Reshaping a nanobody against valyl-tRNA synthetase

The target was valyl-tRNA synthetase from Betaproteobacteria, possibly a single domain of it.

Target sequence: MNRAFLLAVTLAVSAPDVMAQEVSEGVKRACRSTADQTARTIAYAKRAKLDPASQVRKVADSWLEGVQTHMLLSASRADHLSEGELAALGYSYCVERRPTNVR

Starting nanobody, numbered sequentially along the chain: QVQLQESGGGLVQAGGSLRLSCAASGSISNGDIVGWYRQAPGKQREFVAISEGEDTLYAGSVKGRFTISRDNAKNTVYLQMNSLEPEDTAVYYCNVFKGSNRYWGQGTQVTVSA

Predicted structure:
Amino acid sequence: MNRAFLLAVTLAVSAPDVMAQEVSEGVKRACRSTADQTARTIAYAKRAKLDPASQVRKVADSWLEGVQTHMLLSASRADHLSEGELAALGYSYCVERRPTNVR
Amino acid sequence: QVQLQESGGGLVQAGGSLRLSCAASGSISNGDIVGWYRQAPGKQREFVAISEGEDTLYAGSVKGRFTISRDNAKNTVYLQMNSLEPEDTAVYYCNVFKGSNRYWGQGTQVTVSA
């Protein structure tokens, strides 16, 4: 009396939480673009003896406008920051403060 | 969600002073960016003063006359306005960047008569 017992293995794979730890390509692009463009504008304004806050075109997004505001404050405190250092600071801040939604 | 309520606006003669207050319904920490913006009739809203931790930045038109401050224990932001000019007449808005979000108050009218 041989019963073939087929064990149906149900693959219960939930999306791994590991994906929540990675920075999406969309976030990277937005942060890179905003930080680089803002840093370039601030550096230009300083060379031209213009007010950097008047030269930065505000992005219509609360998160990214917050990044620009932080960069303006950082630049006002530390005149010695290069364009590249300011861009790096802005990018890091941008990623850290990204929206909590899953993208 | 943070709700912001401004107070302290009113009518004042040129050369006078006003102190604006902004009460927040939630906590304000040193990592939050707080600020004051203003909008005169027919103009775009413009930045007046912003602060993050001990760092501050002022619009050129108000530098030396206006002072932003905060009391994080009271969840309150202040704007001390001295040597007021008719050109300072506007609705003044409190603003907070917290995390990835931006919050606005309802505004308080400041009117400076000649």

All structures and effects on binding described here were computed rather than measured.

The first design made two replacements in the binder's CDR3 loop, G99R and N101D, and was predicted to bind better than the starting sequence. G99 had only grazed target R97, whereas the arginine lay against target R97 and T100 and hydrogen-bonded to the backbone of E96 and R98. Position 101 brushed target S62 before and after, and binder I33 lost its contact with target L73. Arginine's long reach and hydrogen-bond donors suit exposed backbone, but neither replacement was tried alone. Both were carried forward into the parent sequence, the best design so far.

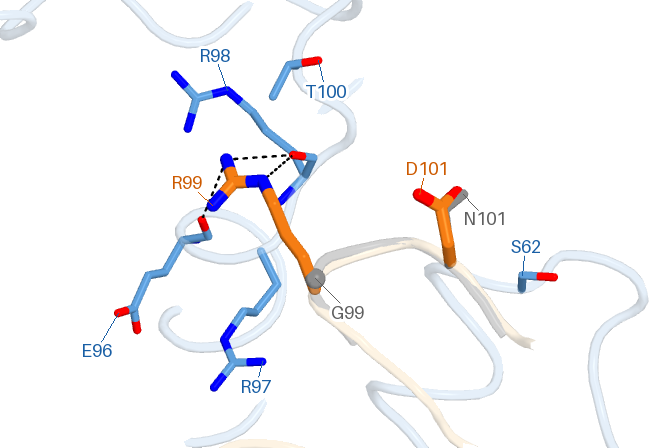
G99R and N101D near target S62, E96, R97, R98 and T100, with old side chains in gray, new ones in orange and target residues in blue. The close-ups each come from a single predicted structure, whose polar contacts are dashed; some don't hold up in repeat predictions, and the text doesn't count them.

The next replacement, D101G, sharply weakened predicted binding. The aspartate had hardly touched target S62, yet with glycine the binder could not be placed reliably. Contacts do not explain this, though glycine may have made the loop too flexible.

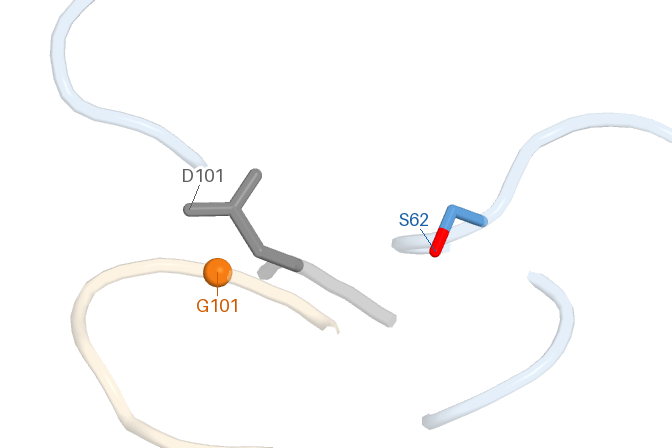
D101G beside target S62.

Together, D55G and L57W in CDR2 appeared highly unfavorable to modelled binding. In the parent sequence, D55 formed a salt bridge with target R77 and L57 rested on target L72. The variant had no dependable pose, and the lost charge, the bulky tryptophan or both could have been responsible.

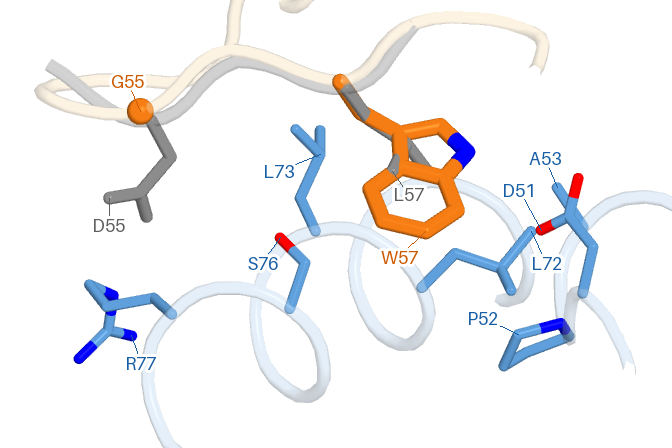
D55G and L57W laid onto the earlier design's pose, with target residues including L72, L73 and R77.

Combining D55E with F97E made the binder far inferior to the parent sequence in predicted binding. F97 had lain across target E65, G66 and T69, where the glycine leaves room on the helix for a flat ring. No convincing complex emerged, perhaps because the new glutamate at 97 removed that ring and brought a negative charge toward target E65.

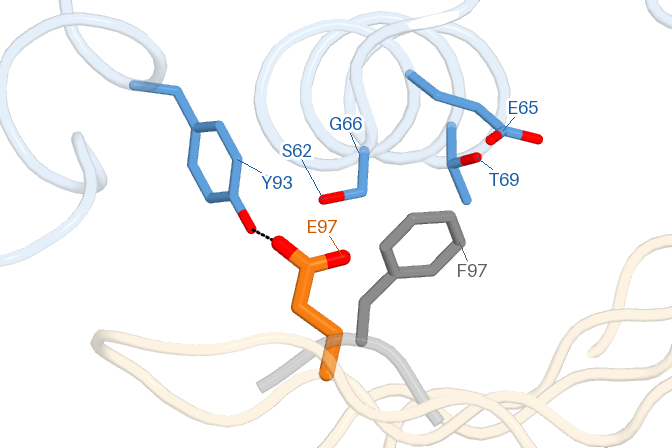
F97E with target S62, E65, G66, T69 and Y93.

On its own, D55E weakened computed binding, though less than the pair had. The glutamate still touched target R77 but no longer formed the salt bridge. Since the charge was unchanged, aspartate's shorter length probably positioned it better.

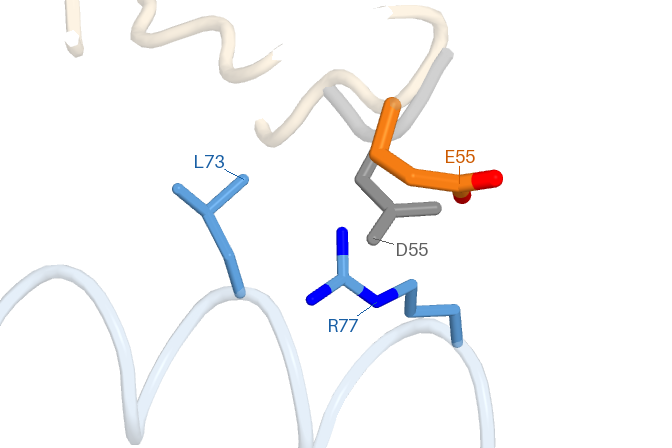
D55E beside target L73 and R77.

Placed in the parent sequence, F97W seemed favorable to predicted binding. Tryptophan kept the ring contacts with target E65, G66 and T69 and added a hydrogen bond to the backbone of target S62, which phenylalanine's side chain cannot make. Elsewhere, binder D55 gained contact with target L73, binder F47 left target A53, and binder R102 was no longer near the like charge of target K58. A broad ring with a hydrogen-bond donor apparently suited this site, and F97W joined the parent sequence.

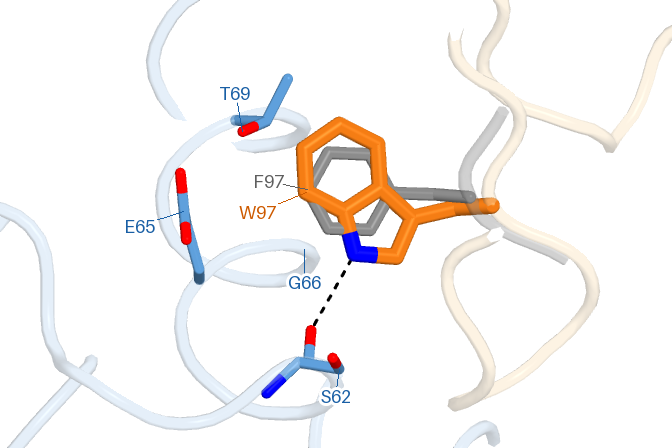
F97W with target S62, E65, G66 and T69.

With R102D, the binder was expected to be far inferior to the parent sequence. R102 had formed a salt bridge with target E65, and the variant found no reliable pose. Reversing the charge likely turned an attraction into a repulsion.

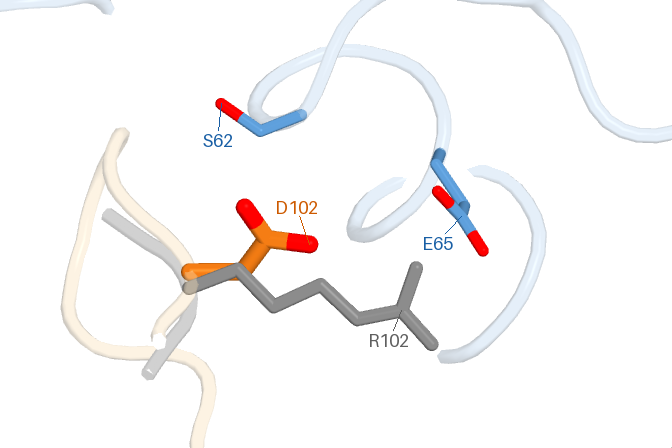
R102D near target S62 and E65.

The consequence of S51I with W97H was much weaker modelled binding. Histidine kept the hydrogen bond to target S62 and the contact with G66, but no longer covered E65 or T69. Binder position 51 went from skimming target L73 to having no consistent contact. Among other shifts, binder E52 and D55 lost their packing against target H70 and L73, respectively. The hydrogen bond at 97 may be insufficient without a large ring, although S51I could share the blame.

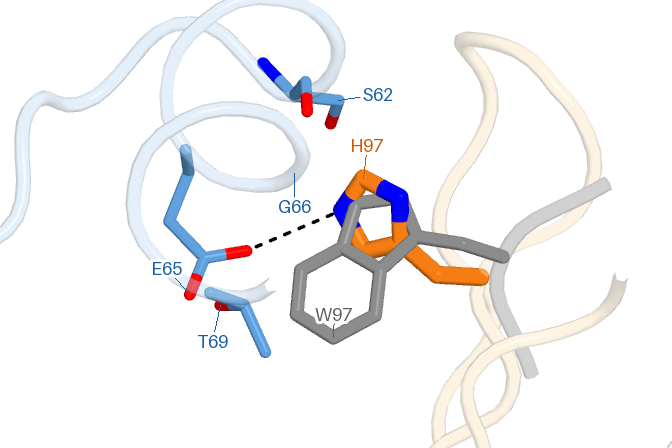
W97H with target S62, E65, G66 and T69.

L57M looked inconsequential for predicted binding. Methionine leaned on target L72 as leucine had, and binder I50 picked up a contact with target T69. One flexible hydrophobic side chain could apparently stand in for another, and the parent sequence kept its leucine.

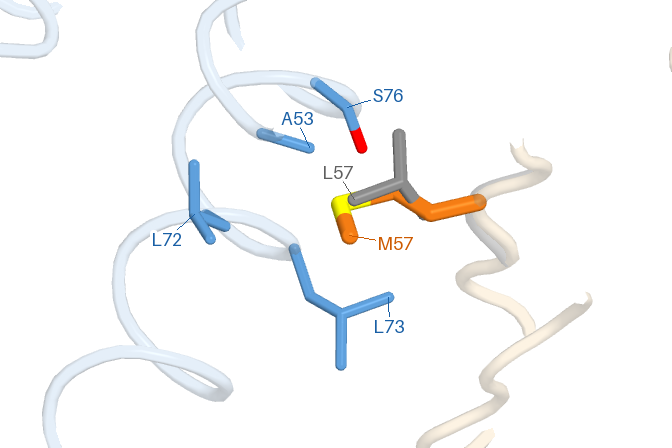
L57M near target A53, L72, L73 and S76.

In CDR1, I33V left the binder far below the parent sequence in computed binding. Isoleucine had nestled against target T69 and H70, while valine made only glancing contact with target T69, L73 and Y93. Being one carbon shorter was presumably enough to loosen the fit against the helix.

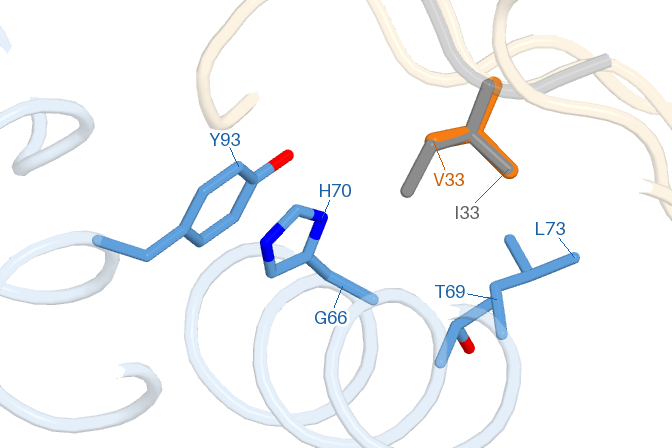
I33V with target G66, T69, H70, L73 and Y93.

L57R brought a steep drop in predicted binding. Leucine had made a hydrophobic contact with target L72, and the arginine variant could not be positioned with confidence. Given that methionine was tolerated, charge or extra length probably fitted this patch poorly.

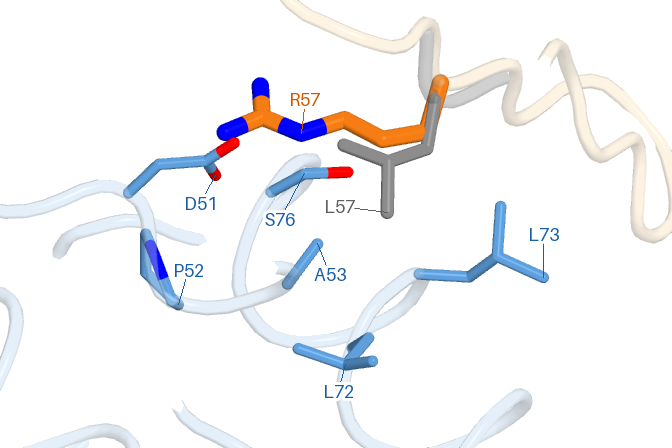
L57R laid onto the earlier design's pose, with target residues including A53, L72 and L73.

T56A appeared unfavorable to modelled binding. Threonine and alanine both lay at the fringe of target L73 and S76, so the contacts offered no explanation.

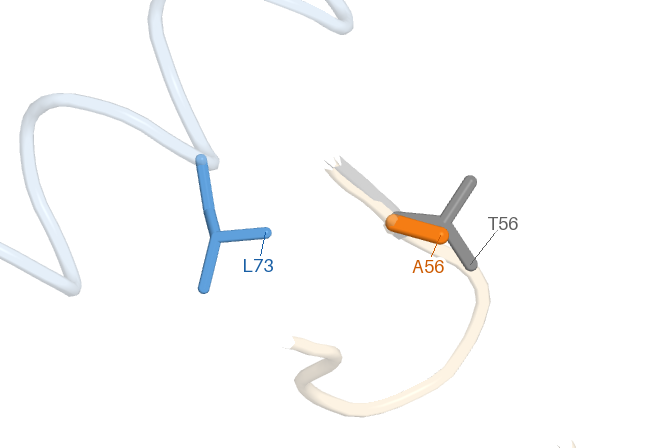
T56A beside target L73.

I50F in CDR2 was predicted to make the binder superior to the parent sequence. Isoleucine had rested on target L73, and phenylalanine spanned both T69 and L73. Binder I33 and L57 also gained contact with target L73, and binder F47 returned to target A53. The larger ring seemed to fill out a hydrophobic cluster on the helix, and I50F entered the parent sequence.

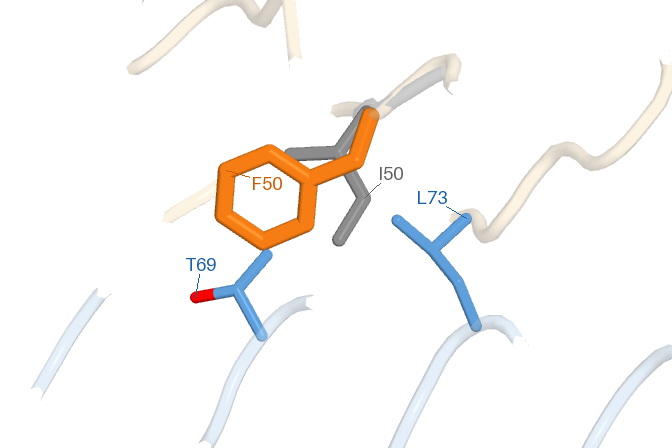
I50F with target T69 and L73.

Pairing D55N with S100T greatly weakened computed binding. The neutral asparagine stayed against target L73 and R77 but lacked the salt bridge. S100 had touched target W63 and P99 and shared a backbone-to-backbone hydrogen bond with W63. Threonine lost both links to W63 and lay against target R97, R98 and P99, while binder R99 lost its hydrogen bond to target R98 and its contact with T100. The branched side chain may have displaced the loop, but either replacement could have caused the drop.

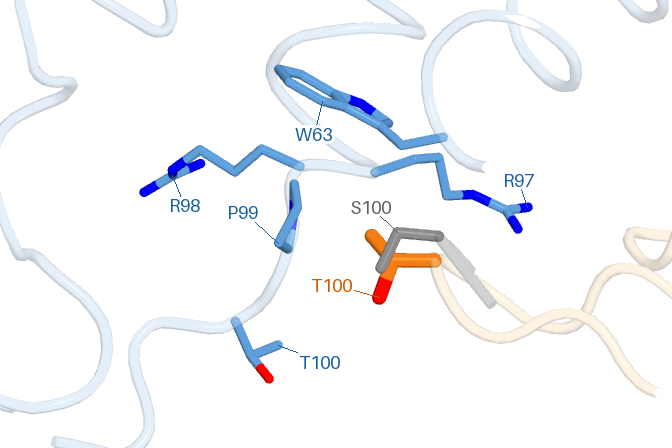
S100T with target W63, R97, R98, P99 and T100.

I33L with S100V seemed strongly unfavorable to predicted binding. I33 had fitted against target T69, H70 and L73, and S100 against target W63 and P99, but the variant gave no trustworthy pose. Valine branches like threonine and may have crowded the same spot, though the altered shape at 33 was also a plausible cause.

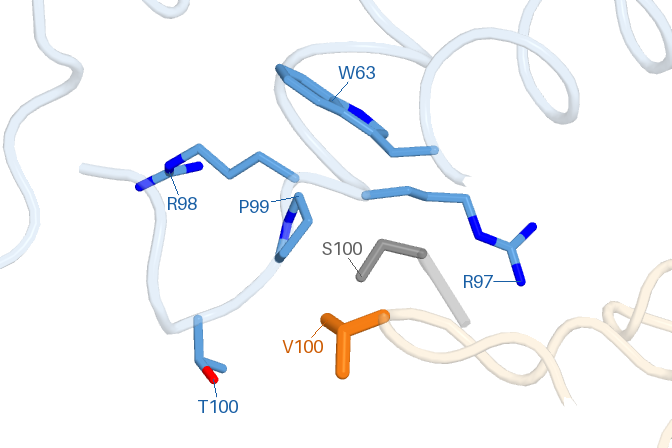
S100V with target W63, R97, R98, P99 and T100.

G31M left the binder on par with the parent sequence in modelled binding. The glycine's backbone had hydrogen-bonded to target R97, whereas methionine made no lasting contact, and binder R99 slipped off target T100. Meanwhile, binder D32 gained a salt bridge with target R97 and binder E52 a hydrogen bond to target Y93. The gains and losses may have cancelled out, and glycine was retained.

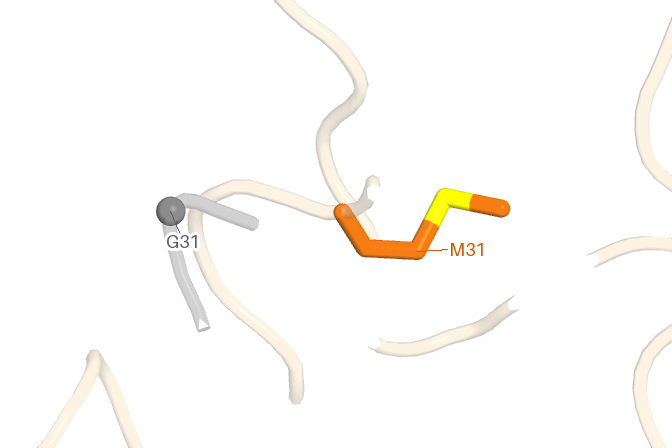
G31M with the old binder laid onto the new pose and no target residue close enough to be drawn.

The best design overall carried I50F, F97W, G99R and N101D. It was predicted to bind far better than the starting nanobody, and its interface was modelled with confidence.

Final sequence: QVQLQESGGGLVQAGGSLRLSCAASGSISNGDIVGWYRQAPGKQREFVAFSEGEDTLYAGSVKGRFTISRDNAKNTVYLQMNSLEPEDTAVYYCNVWKRSDRYWGQGTQVTVSA

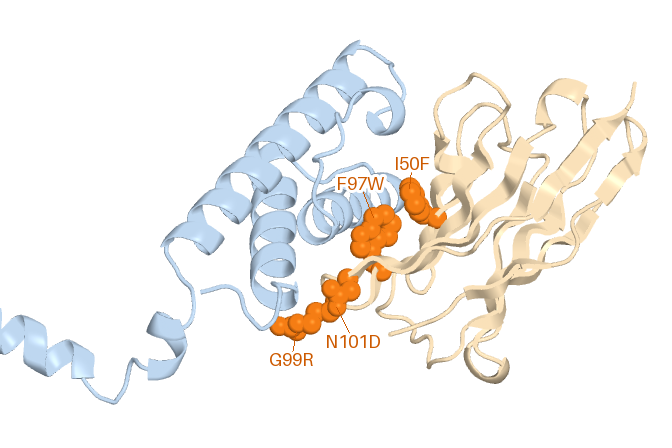
The whole final complex, with the target in pale blue, the binder in pale orange and the side chains that differ from the start as orange spheres.

For this target, the predictions favored close hydrophobic coverage of the helical surface from E65 to L73. On the binder, that meant tryptophan at 97, which also hydrogen-bonded to the backbone of target S62, along with phenylalanine at 50, isoleucine at 33, and leucine or methionine at 57. Around this core, they favored binder D55 opposite target R77 and binder R102 opposite target E65. In CDR3 they also preferred arginine at 99, introduced along with aspartate at 101, to reach the target's backbone, and a small serine at 100 beside target W63.

The predictions argued against shortening binder residue 33, lengthening the acid at 55, or placing alanine at 56, arginine at 57, glycine at 101 or aspartate at 102. Removing the charge at 55, using a smaller or acidic side chain at 97 and branching at 100 also looked risky, though these were seen only alongside other replacements.